Q: The starting design is a 94-residue minibinder, and its target is a bacterial CBS domain-containing protein, possibly just one domain of it.

Target: MEEAMSIESILRQKGTDVTTIGPEANIKSAAGWLRAKNIGALVVTRGDTVLGLVSEREIVDAFSRYGEAAGSMRVKEIMPHGLTTVSPDESVTRVMRLMTHHRVRHLPVLRGGKLAGIVSIGDVVKYRLEELELETNVLRDAYSVSR

Starting binder: SARYAGLSPRERRRAEAQEFQRAALQLAAEFGRRADDPEPTLDLVFDTLRDAVKDQFGDAVELDDGNAVSVPDGSGKALRLSRDTVRRVMRAAQ

How does this binder sit on the target?

A: The prediction cannot place it with any confidence. All structures and effects on binding here are a model's estimates, presumably reasonable but not measured.

Q: What happens when Arg replaces Ala in the binder's first helix, Ala23 to Arg?

A: This variant comes out far ahead in the prediction and becomes the current lead. The binder now has a defined position, with Arg23 lying against target Leu132 and Glu133 and forming a salt bridge to the glutamate. Arginine plausibly suits this spot because it offers both a long hydrocarbon stem and a positive tip.

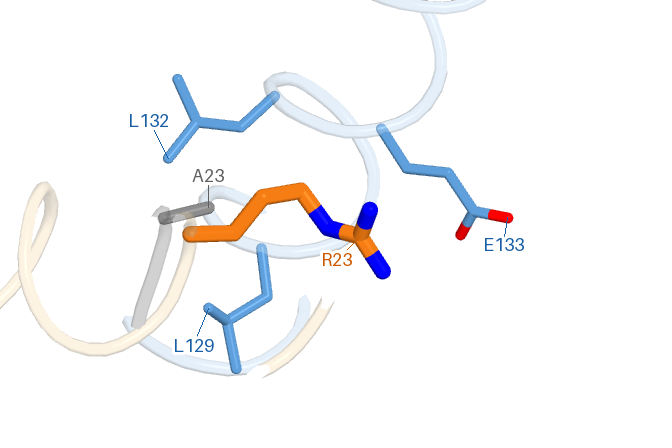
Ala23 to Arg beside target Leu129, Leu132 and Glu133, with the old side chain gray, the new one orange and target residues blue. Throughout, dashed lines are the polar contacts of just the one model drawn; the description keeps to bonds found in a majority of the models.

Q: With Arg23 in place, what about Arg33 to Glu, farther along that helix?

A: It ranks about the same, so Arg33 stays. Neither side chain keeps a consistent contact with the target, which probably explains why reversing the charge matters so little.

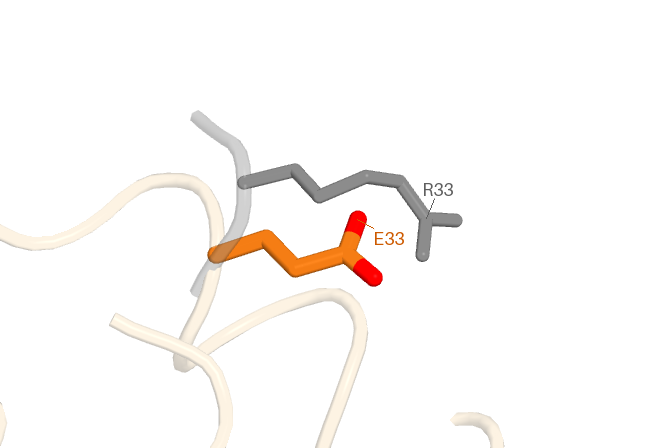
Arg33 to Glu, with no target residue near enough to be drawn.

Q: And Leu44 to Phe, in the binder's second helix?

A: That is predicted to impair binding, and it is dropped. Leucine rests against target Arg105, while phenylalanine also reaches Arg103, Val104 and Ile121. Touching more residues need not mean fitting better, and the rigid ring may sit awkwardly against this target loop.

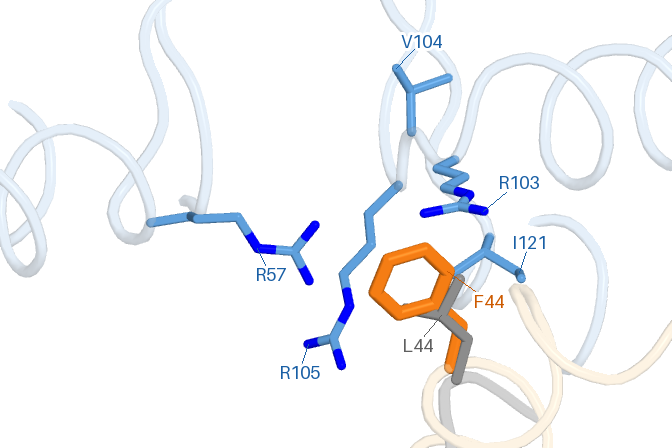
Leu44 to Phe, with target Arg57, Arg103, Val104, Arg105 and Ile121.

Q: How does Phe31 to Tyr, in the first helix, fare?

A: It ranks far lower, so Phe31 remains. The phenylalanine sits on a largely nonpolar patch of target Met96, Thr100, Ile121 and Val125, whereas the tyrosine variant cannot be placed reliably at all. The likely cause is the added hydroxyl, which is costly to bury without a hydrogen-bond partner.

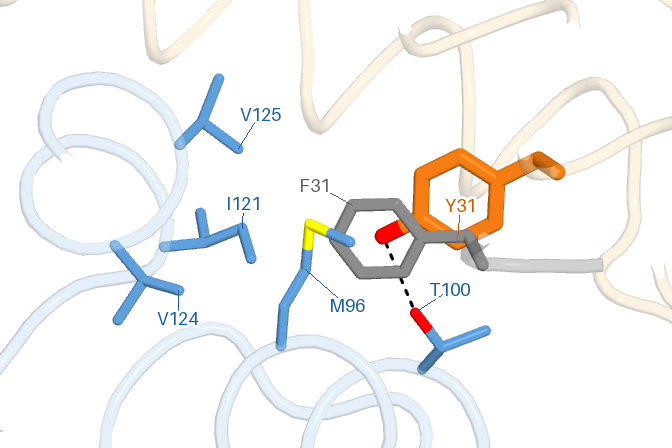
Phe31 to Tyr among target Met96, Thr100, Ile121, Val124 and Val125.

Q: What does Arg34 to Ala do, at the end of that helix?

A: The modelled interface improves, and Ala34 joins Arg23 in the current lead. Arg34 lies against target Thr93, Met96 and Arg97, with a backbone hydrogen bond to Thr100. Alanine still meets Met96 and Arg97, so the gain may come from removing a positive charge next to the target's arginine.

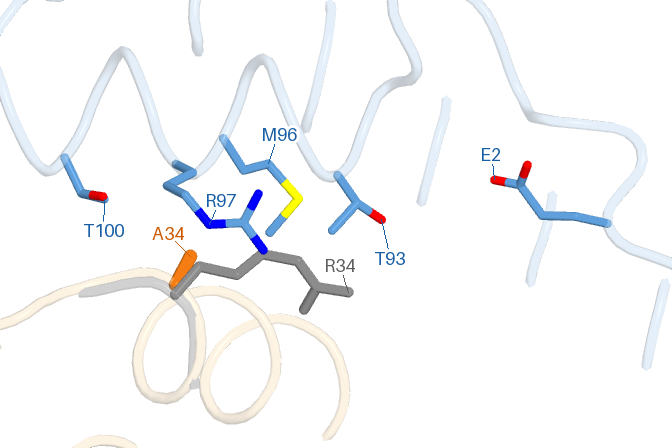
Arg34 to Ala near target Thr93, Met96, Arg97 and Thr100.

Q: Back in the second helix, what about Leu44 to Met?

A: The substitution is predicted to improve binding and is carried forward. In the current lead, leucine touches target Arg105 and Ile121; methionine keeps both and adds Thr100. Its flexible, unbranched chain can probably follow a surface that leucine and phenylalanine match less well.

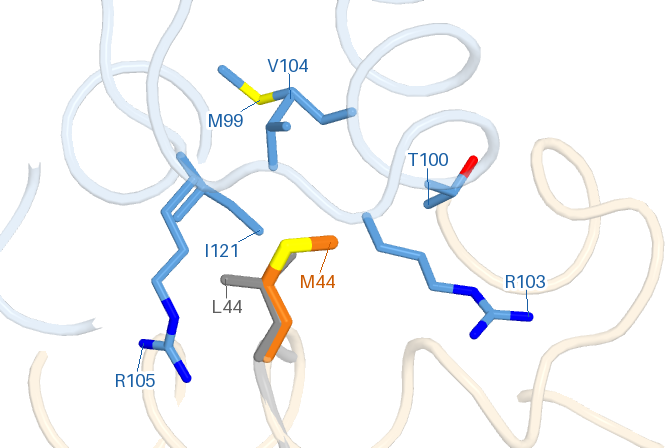
Leu44 to Met, with target Thr100, Arg103, Val104, Arg105 and Ile121.

Q: What comes of Glu30 to Asn, in the first helix?

A: It comes out behind in the prediction and is set aside. Glu30 forms a salt bridge with target Arg128, while the shorter, neutral asparagine finds no lasting partner. The binder also adopts a different pose, suggesting that the charge pair helps to position it.

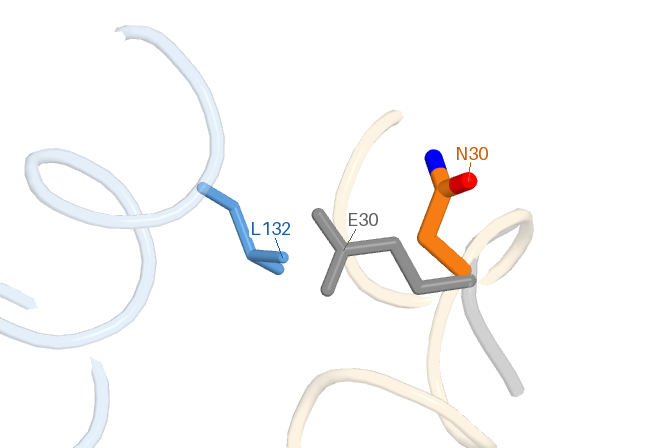
Glu30 to Asn near target Leu132, with the old binder superimposed on the new pose.

Q: And Ala35 to Gln, in the loop after that helix?

A: This one ranks lower, so alanine is retained. Either residue touches target Thr100, but with glutamine present, binder Met44 loses its own contact with that threonine. The larger side chain may disturb the fit where the two binder positions converge.

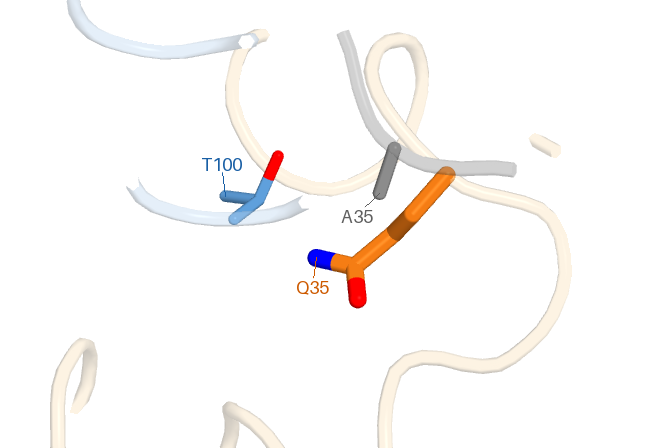
Ala35 to Gln beside target Thr100.

Q: How about Leu27 to Val, in the first helix?

A: Valine ranks higher and enters the current lead. Leucine contacts target Val125, Arg128 and Leu129, and valine gives up Val125. Elsewhere, binder Glu30 now reaches target Met96, and binder Asp36 gains a hydrogen bond to target His101. A smaller residue here perhaps lets the helix and the following loop settle more closely.

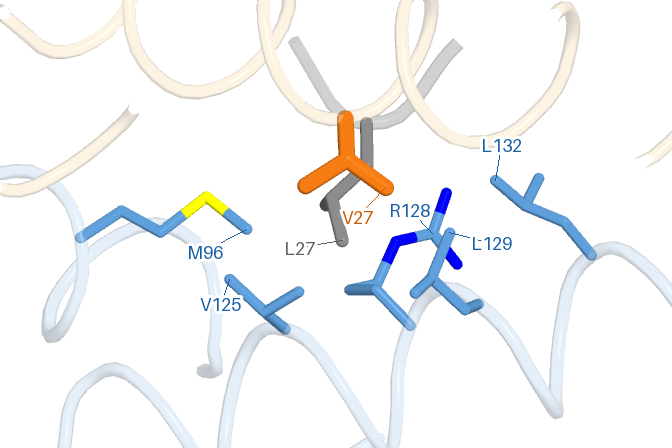
Leu27 to Val, with target Met96, Val125, Arg128, Leu129 and Leu132.

Q: What is the effect of Met44 to Trp in the binder?

A: The modelled interface deteriorates, and Met44 stays. Tryptophan keeps target Arg105 but trades Thr100 and Ile121 for Arg103 and Val104. Binder Val27 and Leu49 gain contact with target Val125, as does binder Phe31 with Val124. However, binder Asp47 loses its salt bridge to target Arg105, and binder Phe20 and Thr48 part from target Leu129 and Ile121, respectively. The bulky ring seems to unsettle packing well beyond its own site.

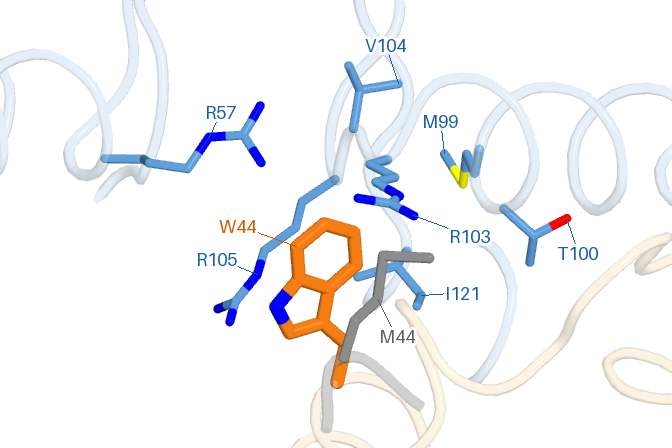
Met44 to Trp, with target Thr100, Arg103, Val104, Arg105 and Ile121.

Q: Where does Ala24 to Val, in the first helix, land?

A: About level with the current lead, which is kept. Alanine only grazes target Leu129, whereas valine rests against it, and binder Met44 and Leu49 pick up target Val104 and Val125, respectively. The contacts do not explain why this extra packing brings no predicted benefit.

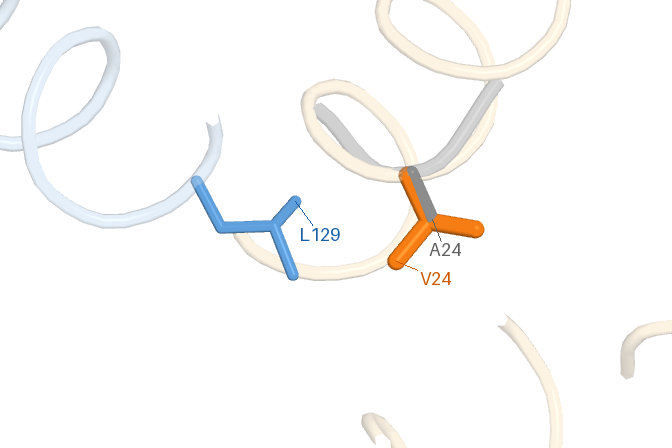
Ala24 to Val beside target Leu129.

Q: And Ala2 to Asn, near the binder's amino terminus?

A: Predicted binding is essentially unchanged, and the substitution is not adopted. Neither residue in this loop engages the target steadily. The hydrogen bond from binder Asp36 to target His101 disappears, which suggests that it contributes little by itself.

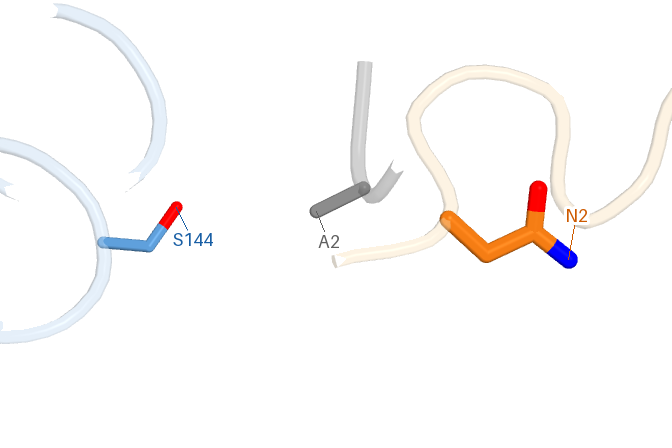
Ala2 to Asn, with target Ser144.

Q: What about Arg23 to Ile, in the first helix?

A: It falls far behind in the prediction, so Arg23 remains. In the current lead, the arginine lies along target Leu132 and Glu133, although the earlier salt bridge is no longer evident. Isoleucine meets target Leu129 and Leu132, and the binder sits differently. A short, branched hydrocarbon apparently cannot replace a long, positive side chain beside that glutamate.

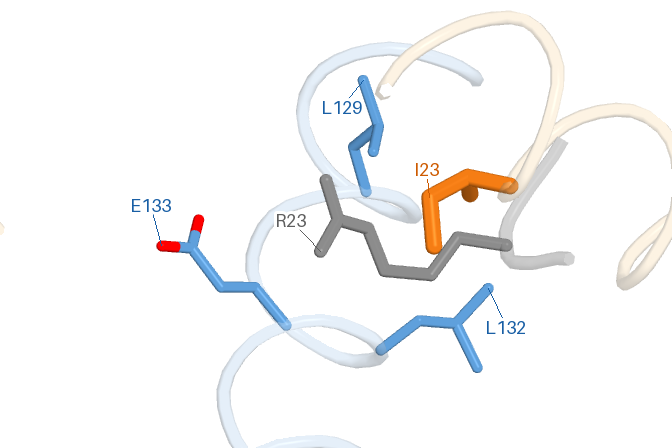
Arg23 to Ile near target Leu129, Leu132 and Glu133.

Q: How does the binder respond to Ala34 to Glu?

A: The ranking hardly moves, and Ala34 stays. Glutamate keeps alanine's contacts with target Met96 and Arg97, adds Thr93 and forms a salt bridge to Arg97, while binder Asp36 loses its bond to target His101. Since a larger residue is tolerated, arginine's drawback here may well be its charge, though the opposite charge earns no net gain over alanine.

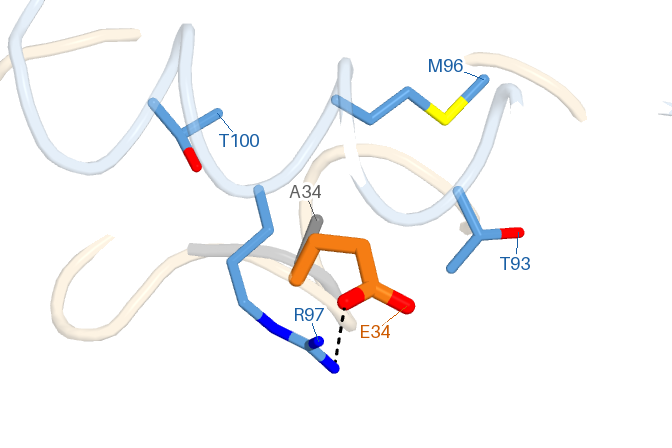
Ala34 to Glu near target Thr93, Met96, Arg97 and Thr100.

Q: What happens with Phe31 to Leu in the binder?

A: It is predicted to impair binding severely and is dropped. Leucine holds on to target Met96 but no longer reaches Thr100, Ile121 or Val125. Binder Val27 gains target Val125, while binder Ala34 loses target Met96. Taken with the tyrosine variant, this suggests that the patch needs a side chain both broad and fully nonpolar.

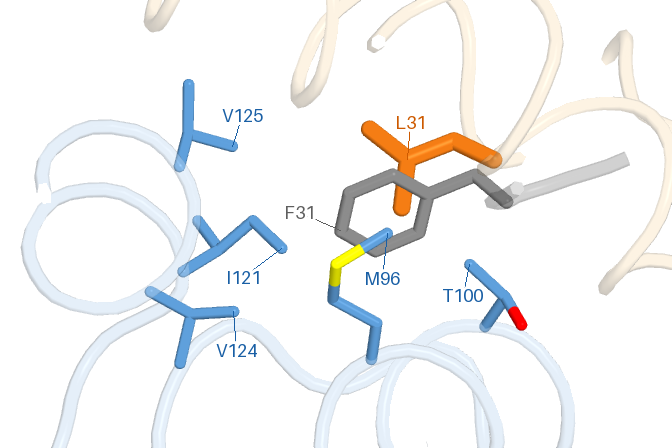
Phe31 to Leu among target Met96, Thr100, Ile121, Val124 and Val125.

Q: And Arg23 to Met, on the same helix?

A: The modelled interface deteriorates sharply, so arginine is kept. Methionine contacts target Val125 and Leu129 instead of Leu132 and Glu133, and the binder shifts. Target Glu133 now pairs with binder Arg3 but also lies near the like charge of binder Glu19. Binder Val27 moves from target Arg128 to Met96, and binder Glu30 and Phe31 lose target Met96 and Ile121, respectively. Length and flexibility without the charged tip seem insufficient to hold the helix in register.

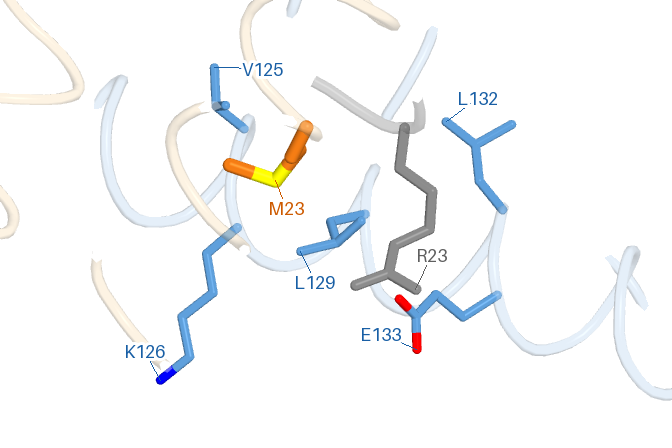
Arg23 to Met, with target Val125, Lys126, Leu129, Leu132 and Glu133.

Q: What does Gln26 to Arg do, about a turn away?

A: The prediction shows little difference, and Gln26 remains. Both residues lean on target Leu132, and arginine also brings its charge close to target Arg128. Any repulsion appears to be small or offset.

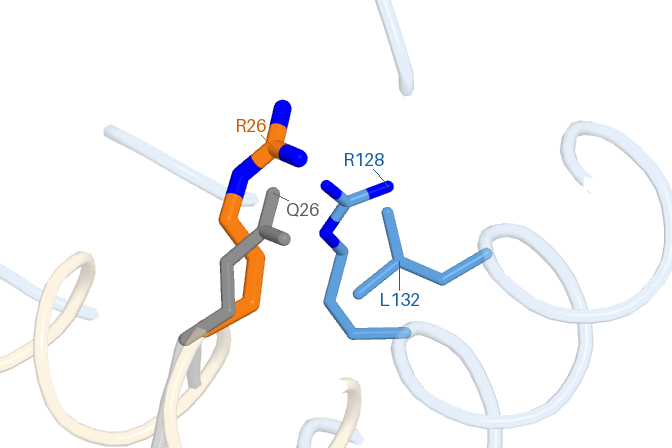
Gln26 to Arg beside target Arg128 and Leu132.

Q: How about Met44 to Ile, in the second helix?

A: That variant ranks far lower and is not kept. Isoleucine retains target Arg105 and Ile121 but misses Thr100. As with tryptophan, binder Asp47 loses its salt bridge, and binder Phe20 and Thr48 lose target Leu129 and Ile121. New contacts from binder Val27 and Phe31 to target Val125 and Val124 do not compensate. Branching next to the backbone probably denies isoleucine the reach and adaptability of methionine.

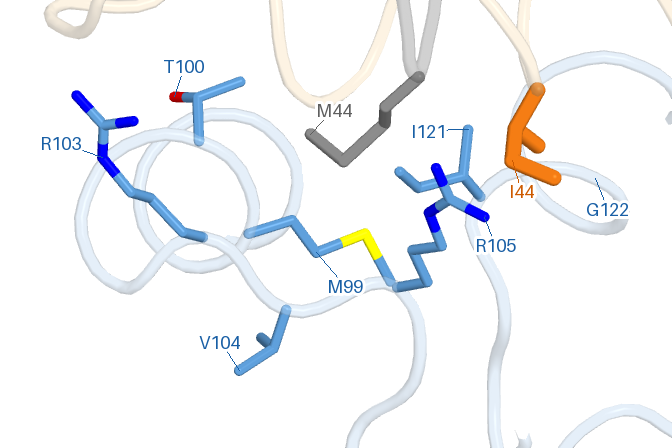
Met44 to Ile, with target Thr100, Arg103, Val104, Arg105 and Ile121.

Q: Which design ranks highest overall?

A: The one combining Ala23 to Arg, Leu27 to Val, Arg34 to Ala and Leu44 to Met. It comes out far ahead of the start, with a confidently predicted interface.

Its sequence: SARYAGLSPRERRRAEAQEFQRRALQVAAEFGRAADDPEPTLDMVFDTLRDAVKDQFGDAVELDDGNAVSVPDGSGKALRLSRDTVRRVMRAAQ

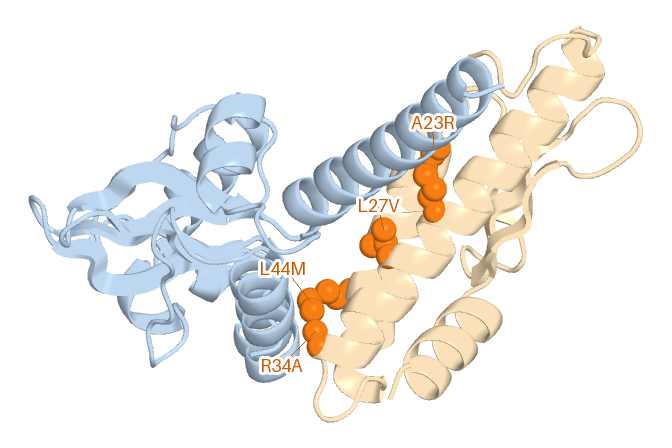
The whole final complex, with the target pale blue, the binder pale orange and side chains that differ from the start as orange spheres.

Q: So what does this target want from a binder?

A: The predictions favor a closely fitted nonpolar center with complementary charges around it. On the binder's first helix, that means Phe31 on target Met96, Thr100, Ile121 and Val125, a compact Val27 against target Arg128 and Leu129, an acidic Glu30 paired with target Arg128, and a long, positive Arg23 beside target Leu132 and Glu133. On the second helix, they favor a flexible Met44 spanning target Thr100, Arg105 and Ile121, with binder Asp47 nearby pairing with that arginine. Alanine suits binder position 35, and either alanine or glutamate suits 34, while the substitutions at 2, 24, 26 and 33 make little difference.

The predictions argue against a hydroxyl or a smaller side chain at binder position 31, nonpolar residues at 23, a short neutral residue at 30, a positive charge at 34, extra bulk at 35, and aromatic or branched side chains at 44.